# Nanobody design against an NtrC family response regulator

The target is a DNA-binding NtrC family response regulator from Hyphomicrobiales, and the sequence used may represent just one domain.

Target sequence: MAPFRVLILEDDAILALDLATIVCCWTDADVTSCRSVAQARRALSGGFDFALLDVDVQDGKSYEFARSLKDRSLPFAFVSGSDADDAPDELRDAAFISKPYDQRAIERLVAANAGARRHP

The site combines a helix (Leu17 to Trp26), the loop and strand that follow (Thr27 to Ser33), and the C-terminal tail (Arg118 to Pro120). The binder is a nanobody, numbered sequentially rather than by an antibody scheme.

Starting binder: QVQLQESGGGLVQAGGSLRLSCAASGSIFNILTMGWYRQAPGKQRELVAAITSDGSTNYANSVKGRFTISRDNAANTVYLQMNSLKPEDTAVYYCNVVLRPDETRFRGYWGQGTQVTVSS

Here is the predicted structure of the unmutated complex.
Amino acid sequence: MAPFRVLILEDDAILALDLATIVCCWTDADVTSCRSVAQARRALSGGFDFALLDVDVQDGKSYEFARSLKDRSLPFAFVSGSDADDAPDELRDAAFISKPYDQRAIERLVAANAGARRHP
Amino acid sequence: QVQLQESGGGLVQAGGSLRLSCAASGSIFNILTMGWYRQAPGKQRELVAAITSDGSTNYANSVKGRFTISRDNAANTVYLQMNSLKPEDTAVYYCNVVLRPDETRFRGYWGQGTQVTVSS
Repeated sequence: MAPFRVLILEDDAILALDLATIVCCWTDADVTSCRSVAQARRALSGGFDFALLDVDVQDGKSYEFARSLKDRSLPFAFVSGSDADDAPDELRDAAFISKPYDQRAIERLVAANAGARRHP
Repeated sequence: QVQLQESGGGLVQAGGSLRLSCAASGSIFNILTMGWYRQAPGKQRELVAAITSDGSTNYANSVKGRFTISRDNAANTVYLQMNSLKPEDTAVYYCNVVLRPDETRFRGYWGQGTQVTVSS
């Protein structure tokens, strides 16, 4: 049984905890929380099924990192206070949840991307 | 790896009581939350009760006053005492455990579920 492996890029520790808890309370999950794009790039070698990305983190914007996920065909969504329309054209079809977010919105993203894992 | 063993489900008449247990074993590190969820046929899985490492509890409105969550930290076991059971409590009940091994990692585990059936 393989867990749902999620990378979270979010430099606010309270929000990172909230997002991680939502994922872990959906299915068997292994969540890695990163506070910077640099940390997220290093963590990527560990292997992931899905990613949740804030746009603005302590070392800049996550758009270039998101492009690298798209190139790897790794699904992701933005969870951010930034305007979705500010995203580069090639990322504008990515899922985007505005902060402050509703827990149900995060749950729907997880459900869509966890596949056949322990979904009731 | 963590294994969750649920027990205590079964058939009971309306107004009756059951006590569910879920024992966590394996590589147990910092437990963040333990909880019970349920899913009736054709319905979405819903939170029933959760308890955090600091002892704080959270209950679904439909069970407040009737159900009590508790835990035995030494045994890594969570309990759900279910009193005044109603037919609408009929569901598969799932145990969930969220671990936080370190500042960046979160792991969620789910039990296989135990059937509770409340007859009229």

Its CDR3 runs alongside the target strand, pairing backbone to backbone, while framework Trp110 rests against target Cys25, Trp26 and Thr27. All structures and outcomes here come from computation, not experiment. Each variant is built on and compared with the template, the best design so far.

## 1. N96F and T104Q

In CDR3, Asn96 hydrogen-bonds to the backbone of target Cys24 and touches Cys25, while Thr104 pairs with target Ser33. For predicted binding, the changes are a step backward from the template.

Gln104 adds a hydrogen bond to the Ser33 backbone, but Phe96 retains only the Cys25 contact, and binder Arg105 loses its hydrogen bond to target Thr32. The polar losses may outweigh the gain.

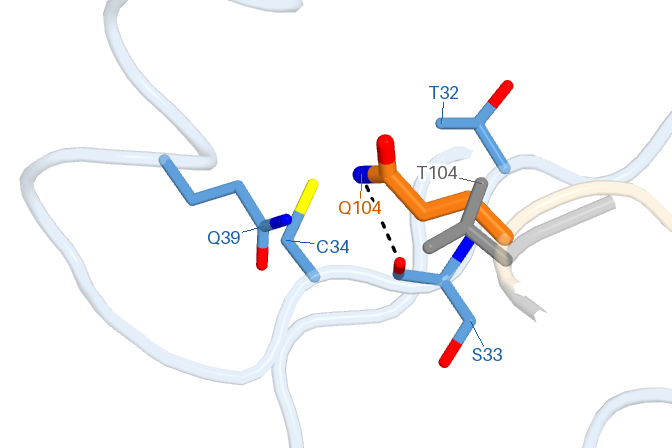
T104Q near target Thr32 and Ser33, with the old side chain gray, the new one orange and target residues blue. Each close-up shows one of several predicted models, with close polar atoms joined by dashes; the text goes by what most predictions agree on, which may be fewer bonds.

## 2. N96T and R107K

Asn96 meets target Cys24 and Cys25, and CDR3 Arg107 forms a salt bridge with target Asp30. Versus the template, this variant is predicted to be the weaker binder.

Lys107 preserves the bridge, and binder Tyr37 gains contacts with target Trp26 and Glu107. However, Thr96 only grazes Cys25, and the Arg105 bond to Thr32 disappears again. Threonine may be too short to reach the Cys24 backbone.

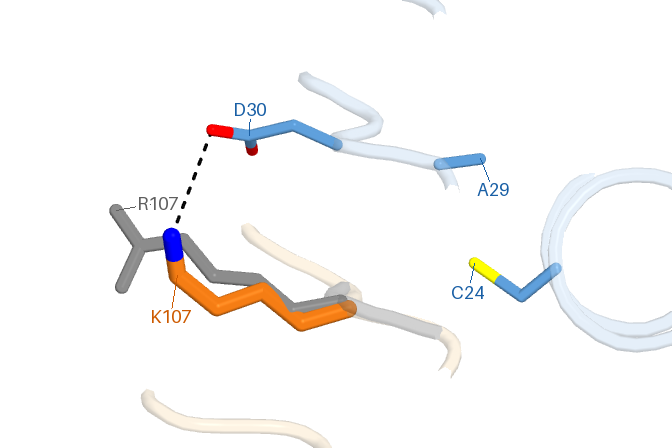
R107K beside target Cys24, Ala29 and Asp30.

## 3. F106W and G108L

CDR3 Phe106 nestles among target Leu17, Ala20 and Val31, and Gly108 pairs with the Ala29 backbone. The variant loses much of its predicted affinity.

No reliable binding mode emerges. Both changes add bulk where the chains run close together, so crowding is plausible.

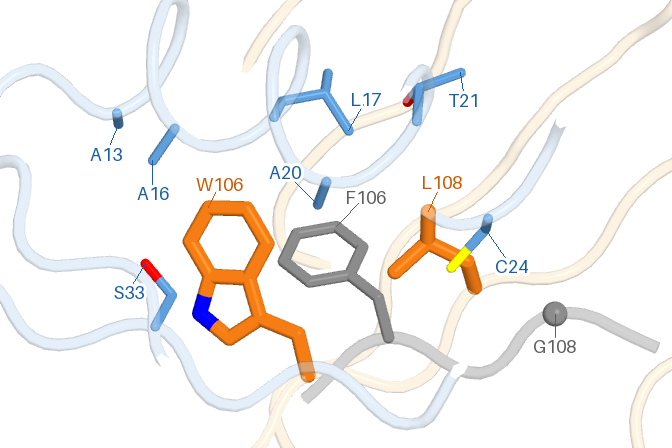
F106W and G108L near target Leu17, Ala20 and Cys24.

## 4. V98A and F106M

CDR3 Val98 leans on target Cys24, and Phe106 fills the hydrophobic patch between helix and strand. Together the changes make predicted binding far weaker.

The complex has no dependable pose. Trimming valine while exchanging a rigid ring for a flexible chain may leave too little firm contact with the helix.

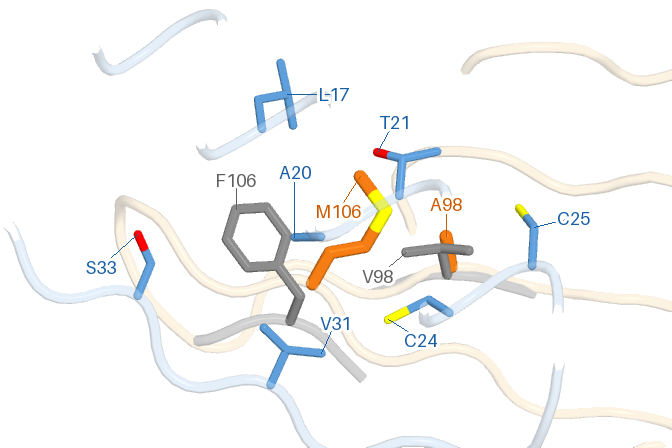
V98A and F106M, laid onto the template's pose, near target Leu17, Ala20, Cys24 and Val31.

## 5. V98I and F106I

The same residues, touching target Cys24 and the Leu17 patch, now both become isoleucine. The computed verdict is detrimental.

Ile98 additionally reaches target Thr21. Ile106 keeps its backbone pairing but loses side-chain contact with Val31, and binder Asn96 leaves Cys25. Isoleucine probably spans the patch less fully than phenylalanine.

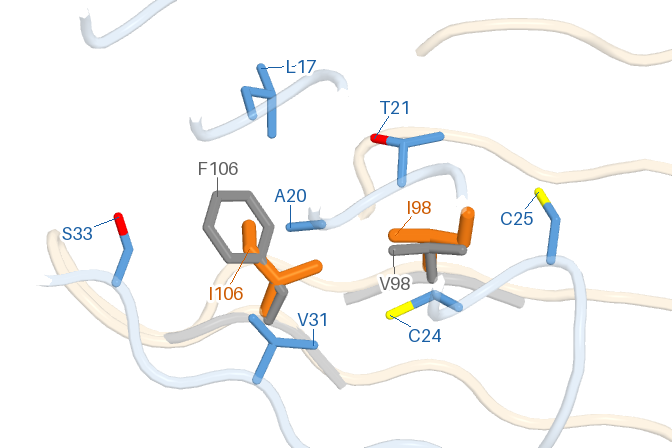
V98I and F106I near target Leu17, Ala20, Thr21, Cys24 and Val31.

## 6. N96F and R100W

Asn96 bonds to the target's Cys24 backbone, while CDR3 Arg100 only brushes Leu17. In modelled binding, this pair is a large step backward.

No convincing pose remains. Phe96 allowed docking in variant 1, so the bulky Trp100, or the combination, may be responsible.

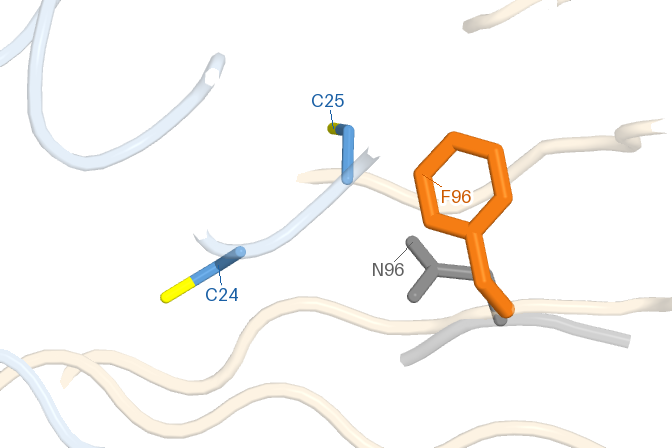
N96F beside target Cys24 and Cys25.

## 7. D54G and F106W

Asp54 in CDR2 has no lasting target contact, whereas Phe106 sits against target Leu17, Ala20 and Val31. This variant is expected to bind more weakly than the template.

Trp106 keeps those contacts and adds Ser33, and Gly54 stays off the interface. The contacts do not explain the loss. Tryptophan can evidently fit, which casts suspicion on Leu108 in variant 3.

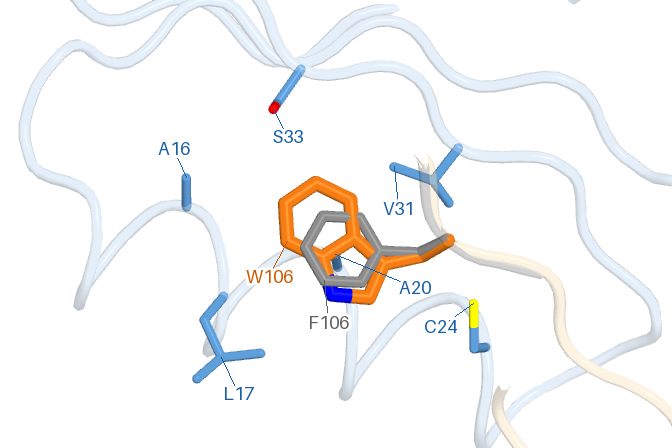
F106W among target Leu17, Ala20, Val31 and Ser33.

## 8. R105L and G108A

CDR3 Arg105 forms a salt bridge with target Asp30 and both touches and hydrogen-bonds to Thr32; Gly108 pairs with Ala29. The variant's predicted affinity drops sharply.

No trustworthy pose is found. Leucine cannot supply those polar interactions, and even a methyl group at 108 might disturb the backbone pairing.

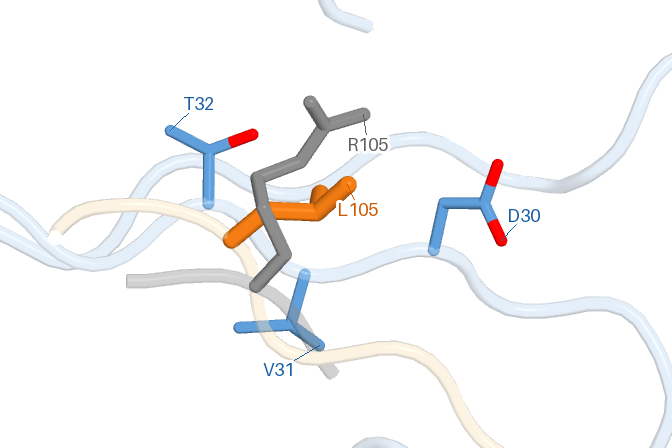
R105L beside target Asp30, Val31 and Thr32.

## 9. R100Y and G108R

Arg100 skims target Leu17, and Gly108 lies against the Ala29 backbone. These changes make modelled binding weaker.

The pose shifts. Tyr100 settles on Leu17, Arg108 bonds to the backbone of target Cys24 and Thr27 through Ala29, and binder Leu32 meets the helix. Meanwhile Asn96 loses its contacts and Arg105 its salt bridge. Accommodating a side chain at 108 may displace these anchors.

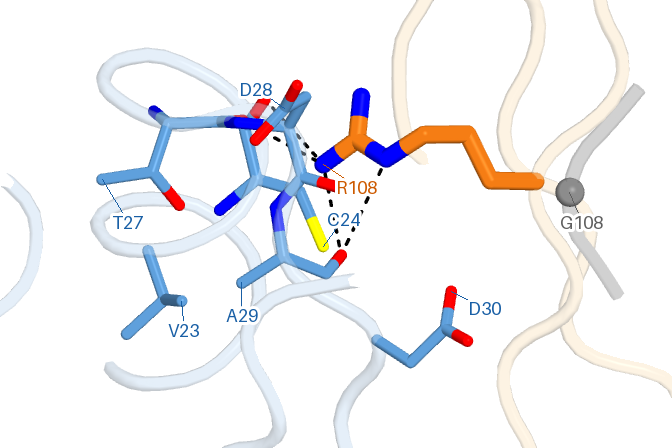
G108R near target Cys24, Thr27, Asp28 and Ala29, with the old binder laid onto the new pose.

## 10. R105K and R107L

Both CDR3 arginines form salt bridges with target Asp30, and Arg105 also engages Thr32. The computed verdict is beneficial, and this variant becomes the template.

Lys105 keeps the bridge and the Thr32 hydrogen bond, while Leu107 rests against Asp30. A single positive partner may satisfy the aspartate, leaving 107 free to provide close packing, though neither change is tested alone.

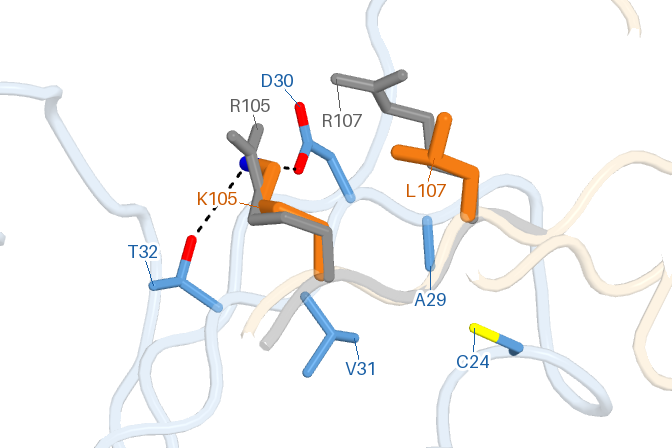
R105K and R107L near target Asp30 and Thr32.

## 11. K105E and F106Y

Lys105 engages target Asp30 and Thr32, and Phe106 occupies the hydrophobic patch. For predicted binding, the variant falls far behind the template.

It has no reliable pose. Glutamate likely repels Asp30, and tyrosine's hydroxyl may be poorly satisfied in nonpolar surroundings.

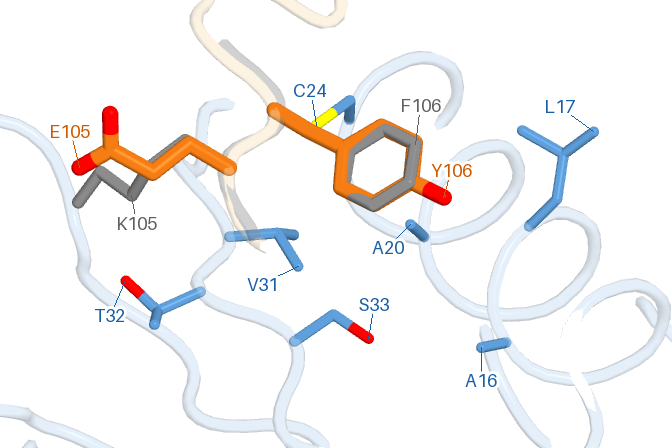
K105E and F106Y near target Leu17, Ala20, Val31 and Thr32.

## 12. F106I and G108T

Phe106 and Gly108 pair with target Val31 and Ala29, respectively, with the ring also reaching the helix. This variant is predicted to be much the weaker binder.

Docking becomes uncertain. Ile106 retained a pose in variant 5, so the branched threonine at 108 is a likely contributor.

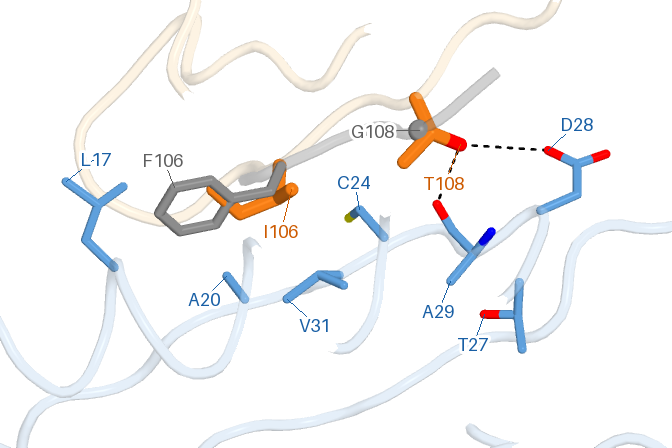
F106I and G108T near target Leu17, Ala20, Ala29 and Val31.

## 13. F106G and Y109W

Phe106 covers the target's hydrophobic patch, while CDR3 Tyr109 only grazes target Asp28. The variant loses a great deal of computed affinity.

No settled pose results. Glycine probably leaves the patch empty and loosens the loop; tryptophan's share is unclear.

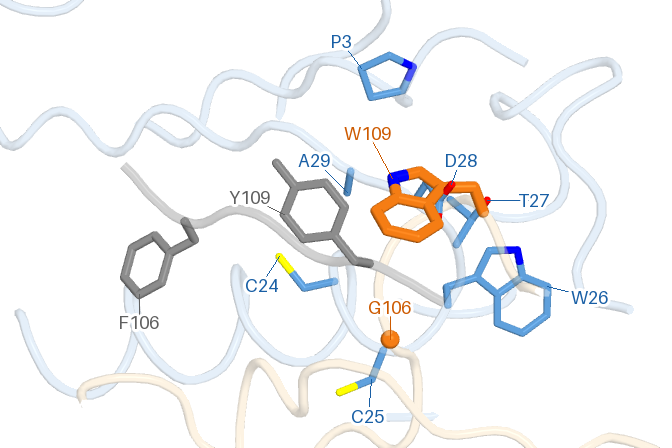
F106G and Y109W, laid onto the template's pose, with target Trp26, Thr27 and Asp28.

## 14. R100H and L107A

Arg100 lightly touches target Leu17, and Leu107 lies against Asp30. The changes make expected binding far weaker.

Again no dependable pose appears. Alanine likely sacrifices leucine's packing, although every variant replacing Arg100 has also fared poorly.

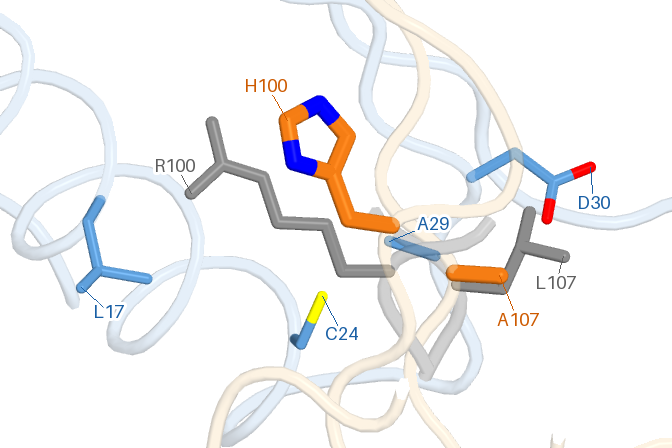
R100H and L107A near target Leu17 and Asp30.

## 15. N96Q and L107I

Asn96 bonds to the backbone of target Cys24, and Leu107 contacts Asp30. The computed verdict is strongly detrimental.

Gln96 keeps the bond and binder Trp110 gains another to the target's Thr27 backbone. Yet Ile107 only skims Cys24, Ala29 and Asp30, and framework Arg45 loses target His119. Branching nearer the backbone may spoil the fit at 107, or the longer glutamine may nudge the binder.

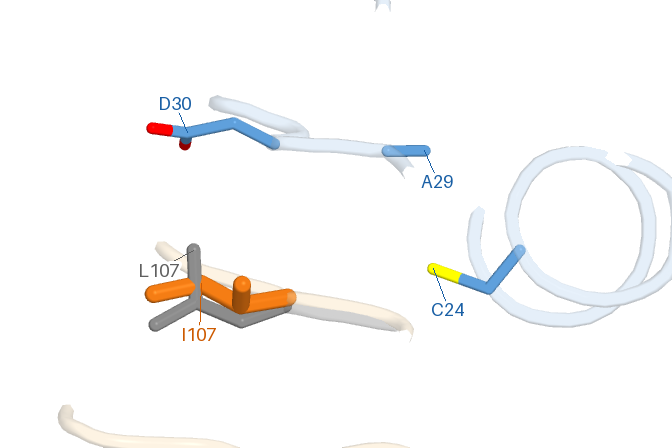
L107I beside target Cys24, Ala29 and Asp30.

## 16. T33L and M34E

Neither CDR1 residue, Thr33 or Met34, contacts the target consistently. In predicted binding, the pair improves on the template and is carried forward.

Leu33 just reaches target Thr21 and Cys25, perhaps extending the nonpolar contact, while Glu34 remains off the interface. So little new contact does not fully explain the gain.

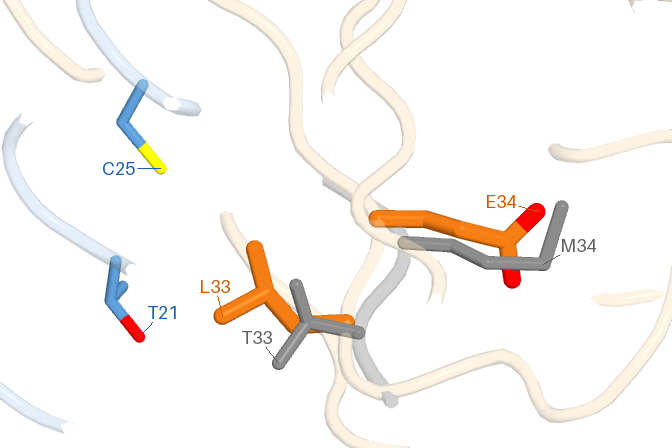
T33L and M34E with target Thr21 and Cys25.

## 17. D102S and Y109L

In CDR3, Asp102 makes no stable target contact and Tyr109 brushes target Asp28. Versus the template, this variant is predicted to be the stronger binder, and both changes are kept.

Ser102 remains free and Leu109 still only grazes Asp28, but binder Lys105 now packs against target Thr32. The benefit may be indirect, through how the loop settles.

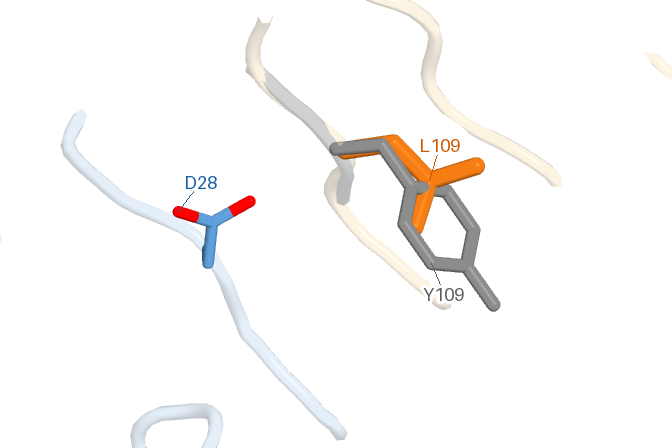
Y109L beside target Asp28.

## What the target asks of a binder

The best design is variant 17, carrying T33L, M34E, D102S, R105K, R107L and Y109L. Its modelled interface is confident, and its predicted binding is far better than the starting nanobody's.

Final binder: QVQLQESGGGLVQAGGSLRLSCAASGSIFNILLEGWYRQAPGKQRELVAAITSDGSTNYANSVKGRFTISRDNAANTVYLQMNSLKPEDTAVYYCNVVLRPSETKFLGLWGQGTQVTVSS

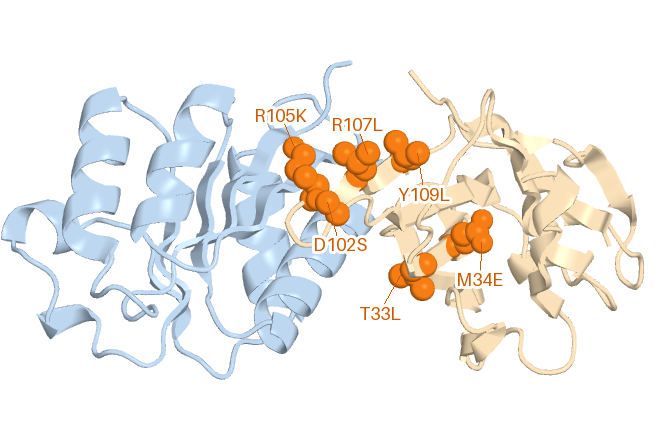
The final complex, with the target pale blue, the binder pale orange and the changed side chains as orange spheres.

The predictions favor a CDR3 whose backbone at 104, 106 and 108 pairs with target Ser33, Val31 and Ala29. Along it, they favor a positive residue at 105 for Asp30 and Thr32, phenylalanine at 106 for Leu17, Ala20 and Val31, leucine at 107, and glycine at 108. Binder Asn96 supplies a short hydrogen-bond donor to target Cys24, and Val98 a compact hydrophobic contact. Framework Trp110 and Arg45, never varied, hold the helix end and tail.

They disfavor side chains at 108, neutral or acidic residues at 105, replacements for Asn96 or Phe106, rings at 100, and alanine or isoleucine at 107. Gains also come from the margins, in CDR1 and at 102 and 109, whereas extra contacts alone do not ensure better predicted binding. Because every change came in a pair, these individual preferences remain inferences.